Student: The target is a HEPN domain-containing protein from the Terrabacteria group: MALPPEEVVTTAVCFHCQQFVEKALKAFLVFHSADFPRTHNLEYLKELCARIDADFTSLDVEPLELYAVEIRYPGDYPIPMVEEAAECLKITEVIREFIEQKLGVSFESV

The starting minibinder is: MNKQQISIKVYLLVEDKYSKEEFVKILKGKVSVEEFEEAAKVVKKIFKYNVKNEEDEYEIEESKKAIKYIDEVYELYKQ

The two are predicted to dock like this:
């Protein structure tokens, strides 16, 4: 997805990455007909996935956890640097490929 | 697509808040009515689990809406 012309919205990139990974982990749980709560907690969702397939233990979701928080107030967290947003994208692509391979699906682009 | 992959697509279409018409258009011709019905049962079971086990009224209502929405899409899908 292209960034805004005059402004790099690194927060939106990282938030989108978190949203994608959350959906991908939940998709894995759906594939296995597993129950799960409505949560944004990536580490918890990863734990549920790891109970089914231990390979999930090796996934690193920590860099995205900050962006799982509902933003209700201005200034809730610092704006990510460009390098940080690039790292979020790299992590997301690793997780996307990992889960797509396990499920035999192609997710829509992040 | 196998049955589990269809269940993923149904789940994601619900979570991405597609309109009922778009939902049907995306899957019709690729997924039979019978295949859709089976996937809908799997996805509704997940939302029913949330209705039973969630404590937050907003999350419970969102799950109930998702169940109703899936049923409404299924009615359109059969046409």
């Amino acid at each position: 997805m292209a960034l805004p012309p005059e402004e790099v919205v690194t927060t939106a990139v990282c938030f989108h990455c978190q949203q994608f990974v959350e959906k991908a982990l939940k998709a894995f749980l759906v594939f296995h007909s597993a129950d799960f709560p409505r949560t944004h907690n990536l580490e918890y969702l990863k734990e549920l996935c790891a109970r089914i397939d231990a390979d999930f233990t090796s996934l690193d979701v920590e860099p995205l956890e900050l962006y799982a928080v509902e933003i209700r107030y201005p200034g809730d967290y610092p704006i990510p640097m460009v390098e940080e947003a690039a790292e979020c994208l790299k992590i997301t692509e690793v997780i996307r490929e990992f889960i797509e391979q396990k499920l035999g699906v192609s997710f829509e682009s992040v | 697509m196998n049955k589990q992959q269809i269940s993923i697509k149904v789940y994601l279409l619900v979570e991405d808040k597609y309109s009922k018409e778009e939902f049907v258009k995306i899957l019709k011709g690729k997924v039979s009515v019978e295949e859709f019905e089976e996937a809908a049962k799997v996805v509704k079971k997940i939302f029913k689990y949330n209705v039973k086990n969630e404590e937050d009224e907003y999350e419970i209502e969102e799950s109930k809406k998702a169940i109703k929405y899936i049923d409404e899409v299924y009615e359109l899908y059969k046409q």

Tutor: All structures and binding effects here are predicted by computation, not measured.

Student: In the first trial, is the binder improved by phenylalanine 47 to leucine plus glutamate 54 to lysine?

Tutor: It appears not; predicted binding worsens greatly. In the parent, Phe47 grazes target Arg38, and Glu54, on a loop, hydrogen-bonds to that arginine's backbone. The variant has no reliable placement. Lysine may be repelled by arginine, but neither edit is isolated.

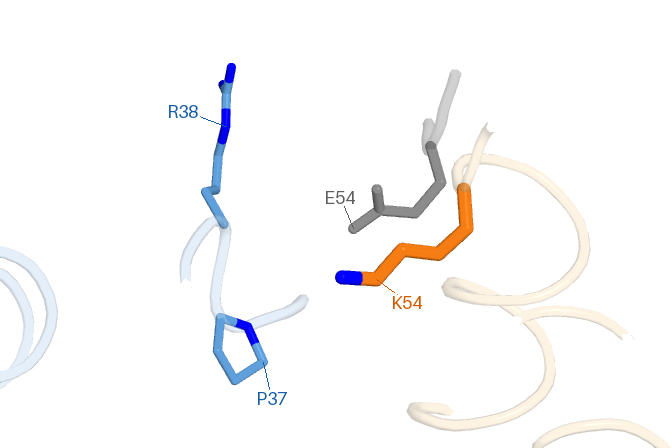
Glutamate 54 to lysine near target Pro37 and Arg38, with the old side chain gray, the new one orange and target residues blue. Each close-up shows one of several predicted models, with close polar atoms joined by dashes; the text counts only contacts that most of the models share.

Student: Good or bad for binding: glutamine 4 to lysine with tyrosine 49 to aspartate?

Tutor: Very bad, in the prediction. Lys4, on the first helix, keeps glutamine's contact with target Phe31. On the third helix, Tyr49 lies against target Asp35 and Phe36; aspartate gives up that packing and sets a negative charge beside Asp35, which plausibly repels it.

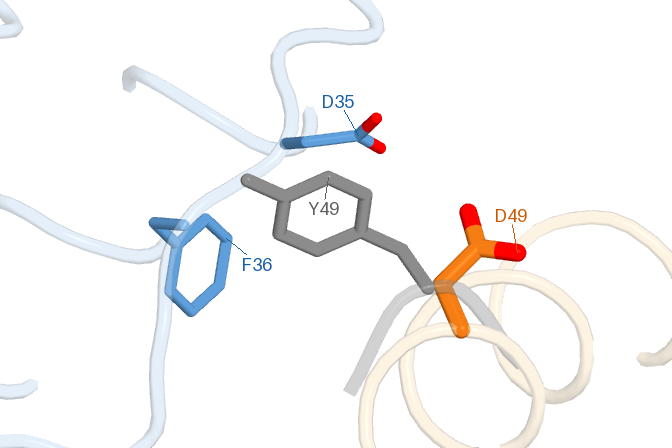
Tyrosine 49 to aspartate, with target Asp35 and Phe36.

Student: Would glutamine 4 to lysine with isoleucine 8 to alanine hurt binding?

Tutor: No, likely no real effect, and the parent stays. Ile8 touches target Ala27, Phe31 and Leu103, whereas alanine reaches only Phe31. New contacts from binder Gln5, Tyr11 and Leu12 may compensate. Lys4 still meets Phe31, and its tolerance here points toward Asp49 as the previous trial's problem.

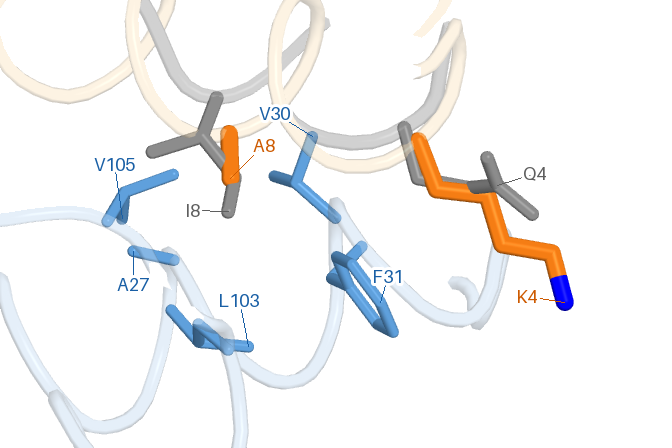
Isoleucine 8 to alanine and glutamine 4 to lysine, near target Ala27, Phe31 and Leu103.

Student: Is the binder improved by glutamine 4 to glutamate?

Tutor: It appears not; predicted binding barely changes. Glutamate has nearly glutamine's shape and rests on target Phe31 too, so charge seems unimportant here.

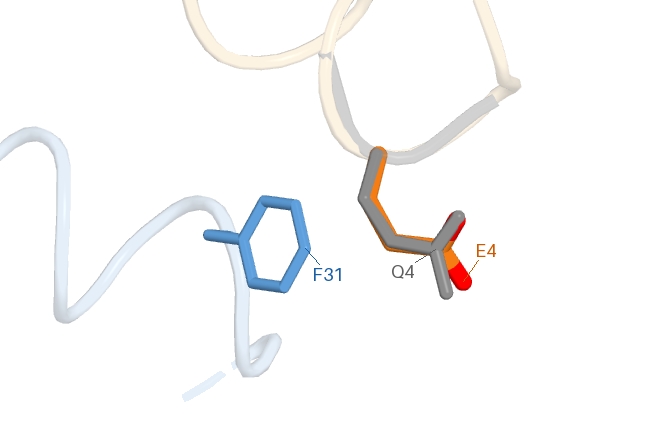
Glutamine 4 to glutamate beside target Phe31.

Student: Good or bad: glutamate 15 to leucine?

Tutor: Predicted to be very bad. Glu15, on the first helix, forms a salt bridge with target Arg38; with leucine, no trustworthy complex emerges. A greasy side chain may be ill suited to these charged surroundings.

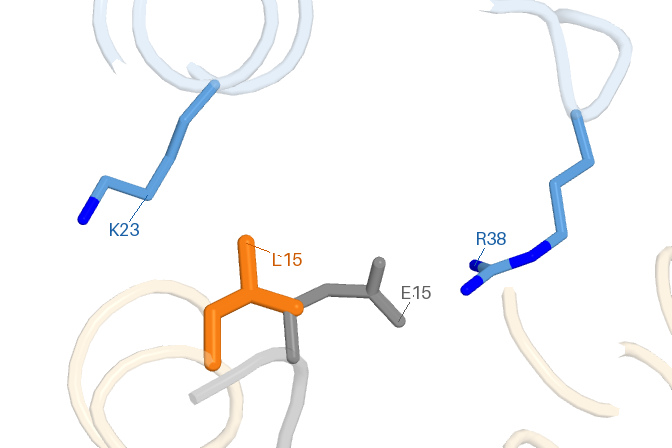
Glutamate 15 to leucine, with target Lys23 and Arg38.

Student: Would asparagine 50 to tryptophan hurt?

Tutor: Yes, it's predicted to hurt. Asn50, on the third helix, touches target Arg38. Tryptophan spreads across Phe36, Pro37 and Arg38 and hydrogen-bonds to Phe36's backbone. But binder Ile8 loses target Ala27, Tyr11 loses Phe36, and Glu15 loses its salt bridge. The bulky ring may gain local contact by displacing the first helix.

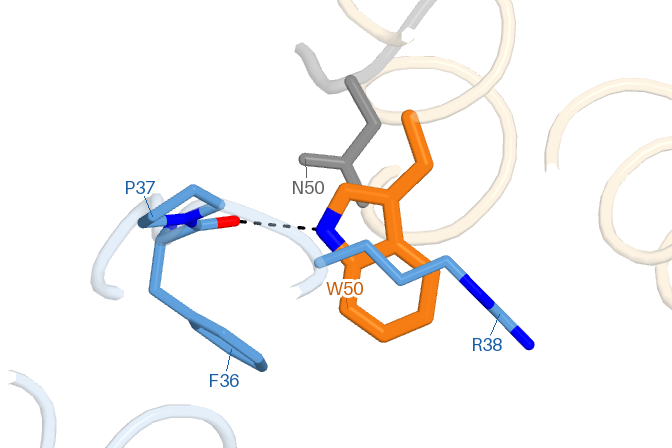
Asparagine 50 to tryptophan, with target Phe36, Pro37 and Arg38.

Student: Is the binder improved by tyrosine 49 to arginine plus glutamate 62 to valine?

Tutor: Apparently not; modelled binding is far worse. Arg49 forms a salt bridge with target Asp35 but loses tyrosine's contact with Phe36. On the fourth helix, Val62 leans on target Arg38, which glutamate only brushes. Binder Glu54 also loses its hydrogen bond. Either edit could be responsible.

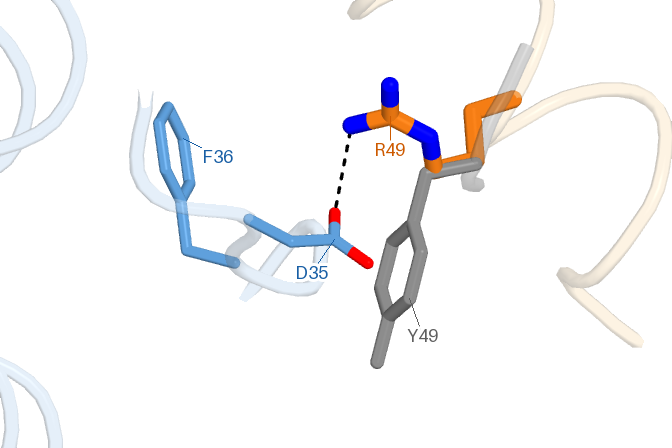
Tyrosine 49 to arginine, with target Asp35 and Phe36.

Student: Good or bad: tyrosine 18 to threonine with tyrosine 49 to arginine?

Tutor: Very bad, by prediction. Tyr18, on a loop, skims target Glu108, while threonine makes no lasting contact. Arg49 again pairs with Asp35 and leaves Phe36. It is never tested alone, but the pattern suggests that a salt bridge cannot replace the ring.

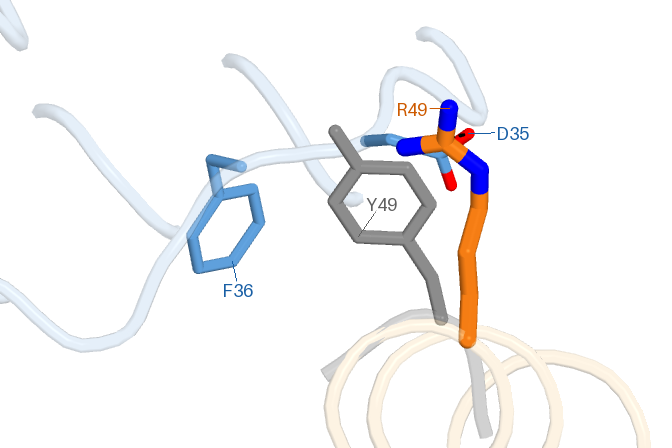
Tyrosine 49 to arginine in this pairing, beside target Asp35 and Phe36.

Student: Would tyrosine 11 to aspartate with serine 63 to tyrosine hurt?

Tutor: Yes, it's predicted to hurt badly. Tyr11, on the first helix, covers target Lys26, Val30 and Phe36; Ser63, on the fourth, just reaches Arg38. The variant finds no convincing fit. Aspartate on a largely nonpolar patch could explain that, as could crowding by the new tyrosine.

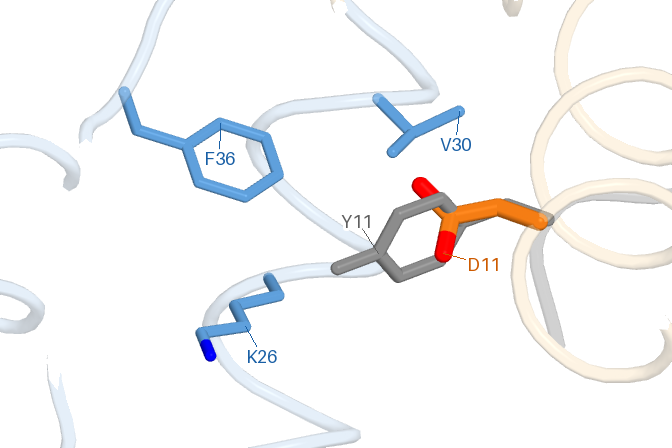
Tyrosine 11 to aspartate, overlaid on the parent's pose, with target Lys26, Val30 and Phe36.

Student: Is the binder improved by leucine 12 to phenylalanine plus asparagine 50 to aspartate?

Tutor: It appears not; predicted binding drops sharply. The parent's Leu12 meets target Phe107, and Asn50 meets Arg38. The variant's placement is too uncertain to tell whether added bulk or added charge is at fault.

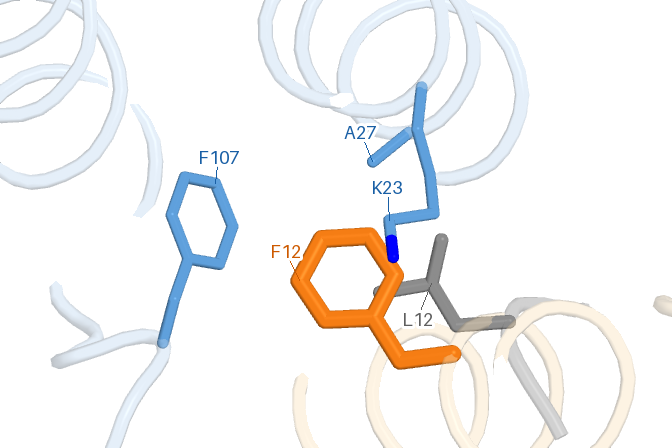
Leucine 12 to phenylalanine, with target Lys23, Ala27 and Phe107.

Student: Good or bad: glutamine 4 to valine?

Tutor: Computed to be very bad. Glutamine lies against target Phe31, while the valine variant has no dependable pose. Lysine and glutamate are tolerated, so perhaps the position needs a long, flexible side chain. Valine, branched next to the backbone, also suits helices less well.

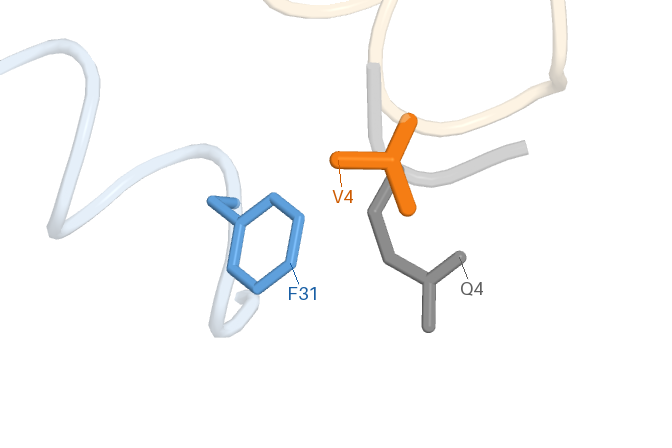
Glutamine 4 to valine beside target Phe31.

Student: Would isoleucine 8 to valine hurt?

Tutor: No, it's actually predicted to help, and this becomes the parent. Valine, one carbon smaller, keeps target Ala27, Phe31 and Leu103. Binder Leu12 gains target Lys23, and Val42 gains Ser33. Valine may let the helix settle while retaining contacts that alanine loses. Glu15's salt bridge disappears, so that bridge alone probably doesn't explain the result with leucine 15.

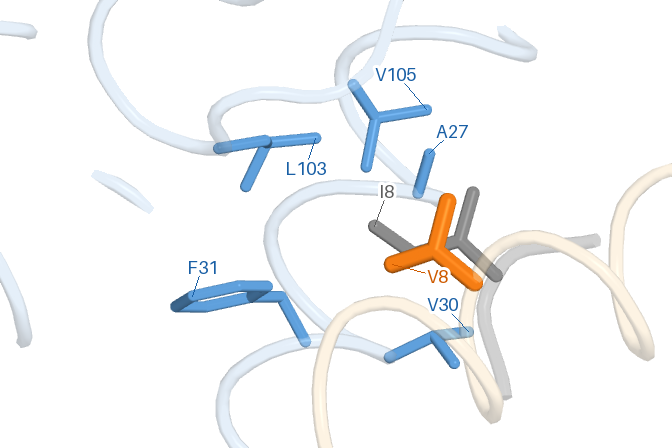
Isoleucine 8 to valine, with target Ala27, Phe31 and Leu103.

Student: Is the binder improved by tyrosine 49 to phenylalanine?

Tutor: It appears not; predicted binding holds steady, and Tyr49 stays. Both rings lie against target Asp35 and Phe36, suggesting that the ring matters and the hydroxyl is dispensable.

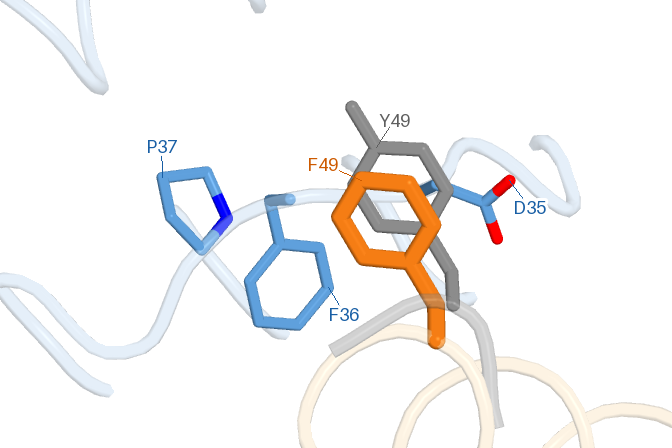
Tyrosine 49 to phenylalanine, with target Asp35, Phe36 and Pro37.

Student: Good or bad: asparagine 50 to glutamine with glutamate 59 to aspartate?

Tutor: Good, in the prediction, and both edits carry forward. Where asparagine only touches target Arg38, the longer glutamine hydrogen-bonds to it and to Phe36's backbone, and contacts Pro37. It may offer reach without tryptophan's bulk. Asp59, on the fourth helix, still touches Arg38 but loses glutamate's salt bridge. Binder Lys45 gains a hydrogen bond to target Ser33's backbone, while Val8 loses Leu103. Neither edit can be credited alone.

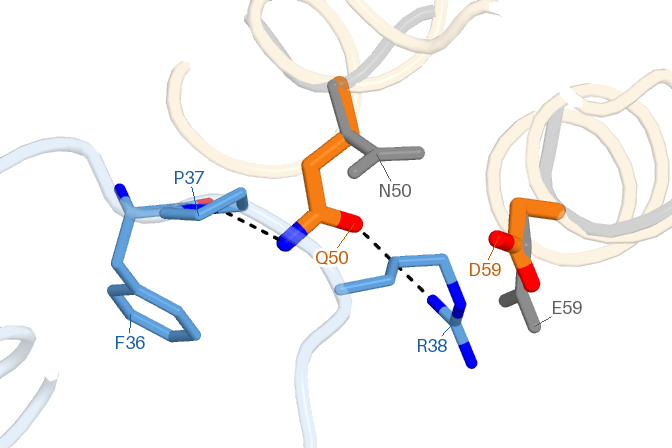
Asparagine 50 to glutamine and glutamate 59 to aspartate, with target Phe36, Pro37 and Arg38.

Student: Would asparagine 2 to leucine with isoleucine 26 to alanine hurt?

Tutor: No, binding is expected to stay about the same, and the parent is kept. Asn2, near the chain's start, grazes target Phe31, and leucine makes no persistent contact. Position 26, on the second helix, has none before or after, so little seems at stake.

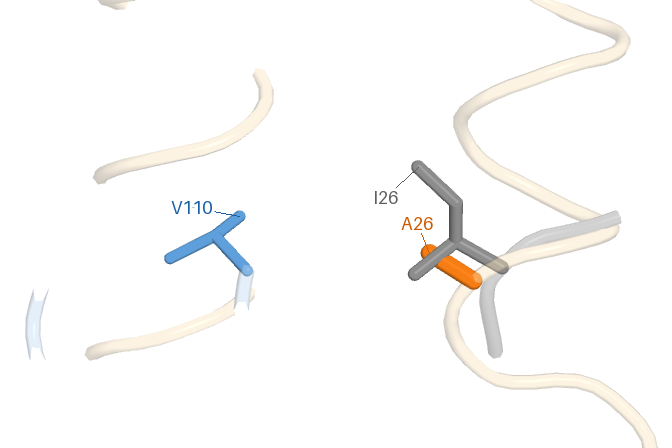
Isoleucine 26 to alanine, with target Val110.

Student: Is the binder improved by glutamine 4 to arginine?

Tutor: Apparently not; predicted binding is much the same, and Gln4 stays. In this parent, glutamine both touches target Phe31 and hydrogen-bonds to its backbone. Arginine keeps only the packing, which seems sufficient for another long side chain.

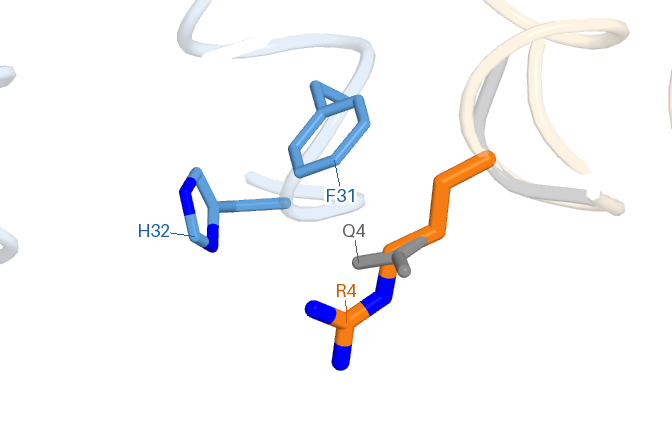
Glutamine 4 to arginine, with target Phe31 and His32.

Student: Which design is best overall?

Tutor: The one combining isoleucine 8 to valine, asparagine 50 to glutamine and glutamate 59 to aspartate. It has a confidently modelled interface and far better predicted binding than the start: MNKQQISVKVYLLVEDKYSKEEFVKILKGKVSVEEFEEAAKVVKKIFKYQVKNEEDEYDIEESKKAIKYIDEVYELYKQ

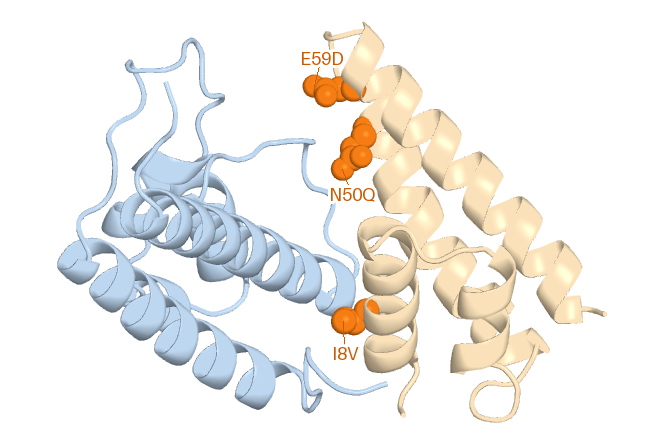
The final complex, with the target pale blue, the binder pale orange and side chains that differ from the start as orange spheres.

Student: What does this target want from a binder?

Tutor: The predictions favor nonpolar packing bordered by polar contacts. On the binder's first helix, that means a long, flexible residue at 4 against target Phe31, a compact valine at 8 against Ala27 and Phe31, Tyr11 over Lys26, Val30 and Phe36, and Leu12 against Lys23 and Phe107. Binder Gln5 hydrogen-bonds to the target backbone and Asp16 pairs with target Lys23, though neither is varied.

Along the target's loop from Ser33 to Arg38, the favored binder has Ile46 and an aromatic ring at 49 against Phe36, Lys45 paired with Asp35, and polar Gln50, Glu54, Asp59 and Ser63 around Arg38.

The predictions argue against valine at 4, leucine at 15 and tryptophan at 50. From paired edits, they also caution against charge at 11 or 49, phenylalanine at 12, aspartate at 50 and lysine at 54. Extra contacts or a new salt bridge are no guarantee of better predicted binding when packing is lost along the way.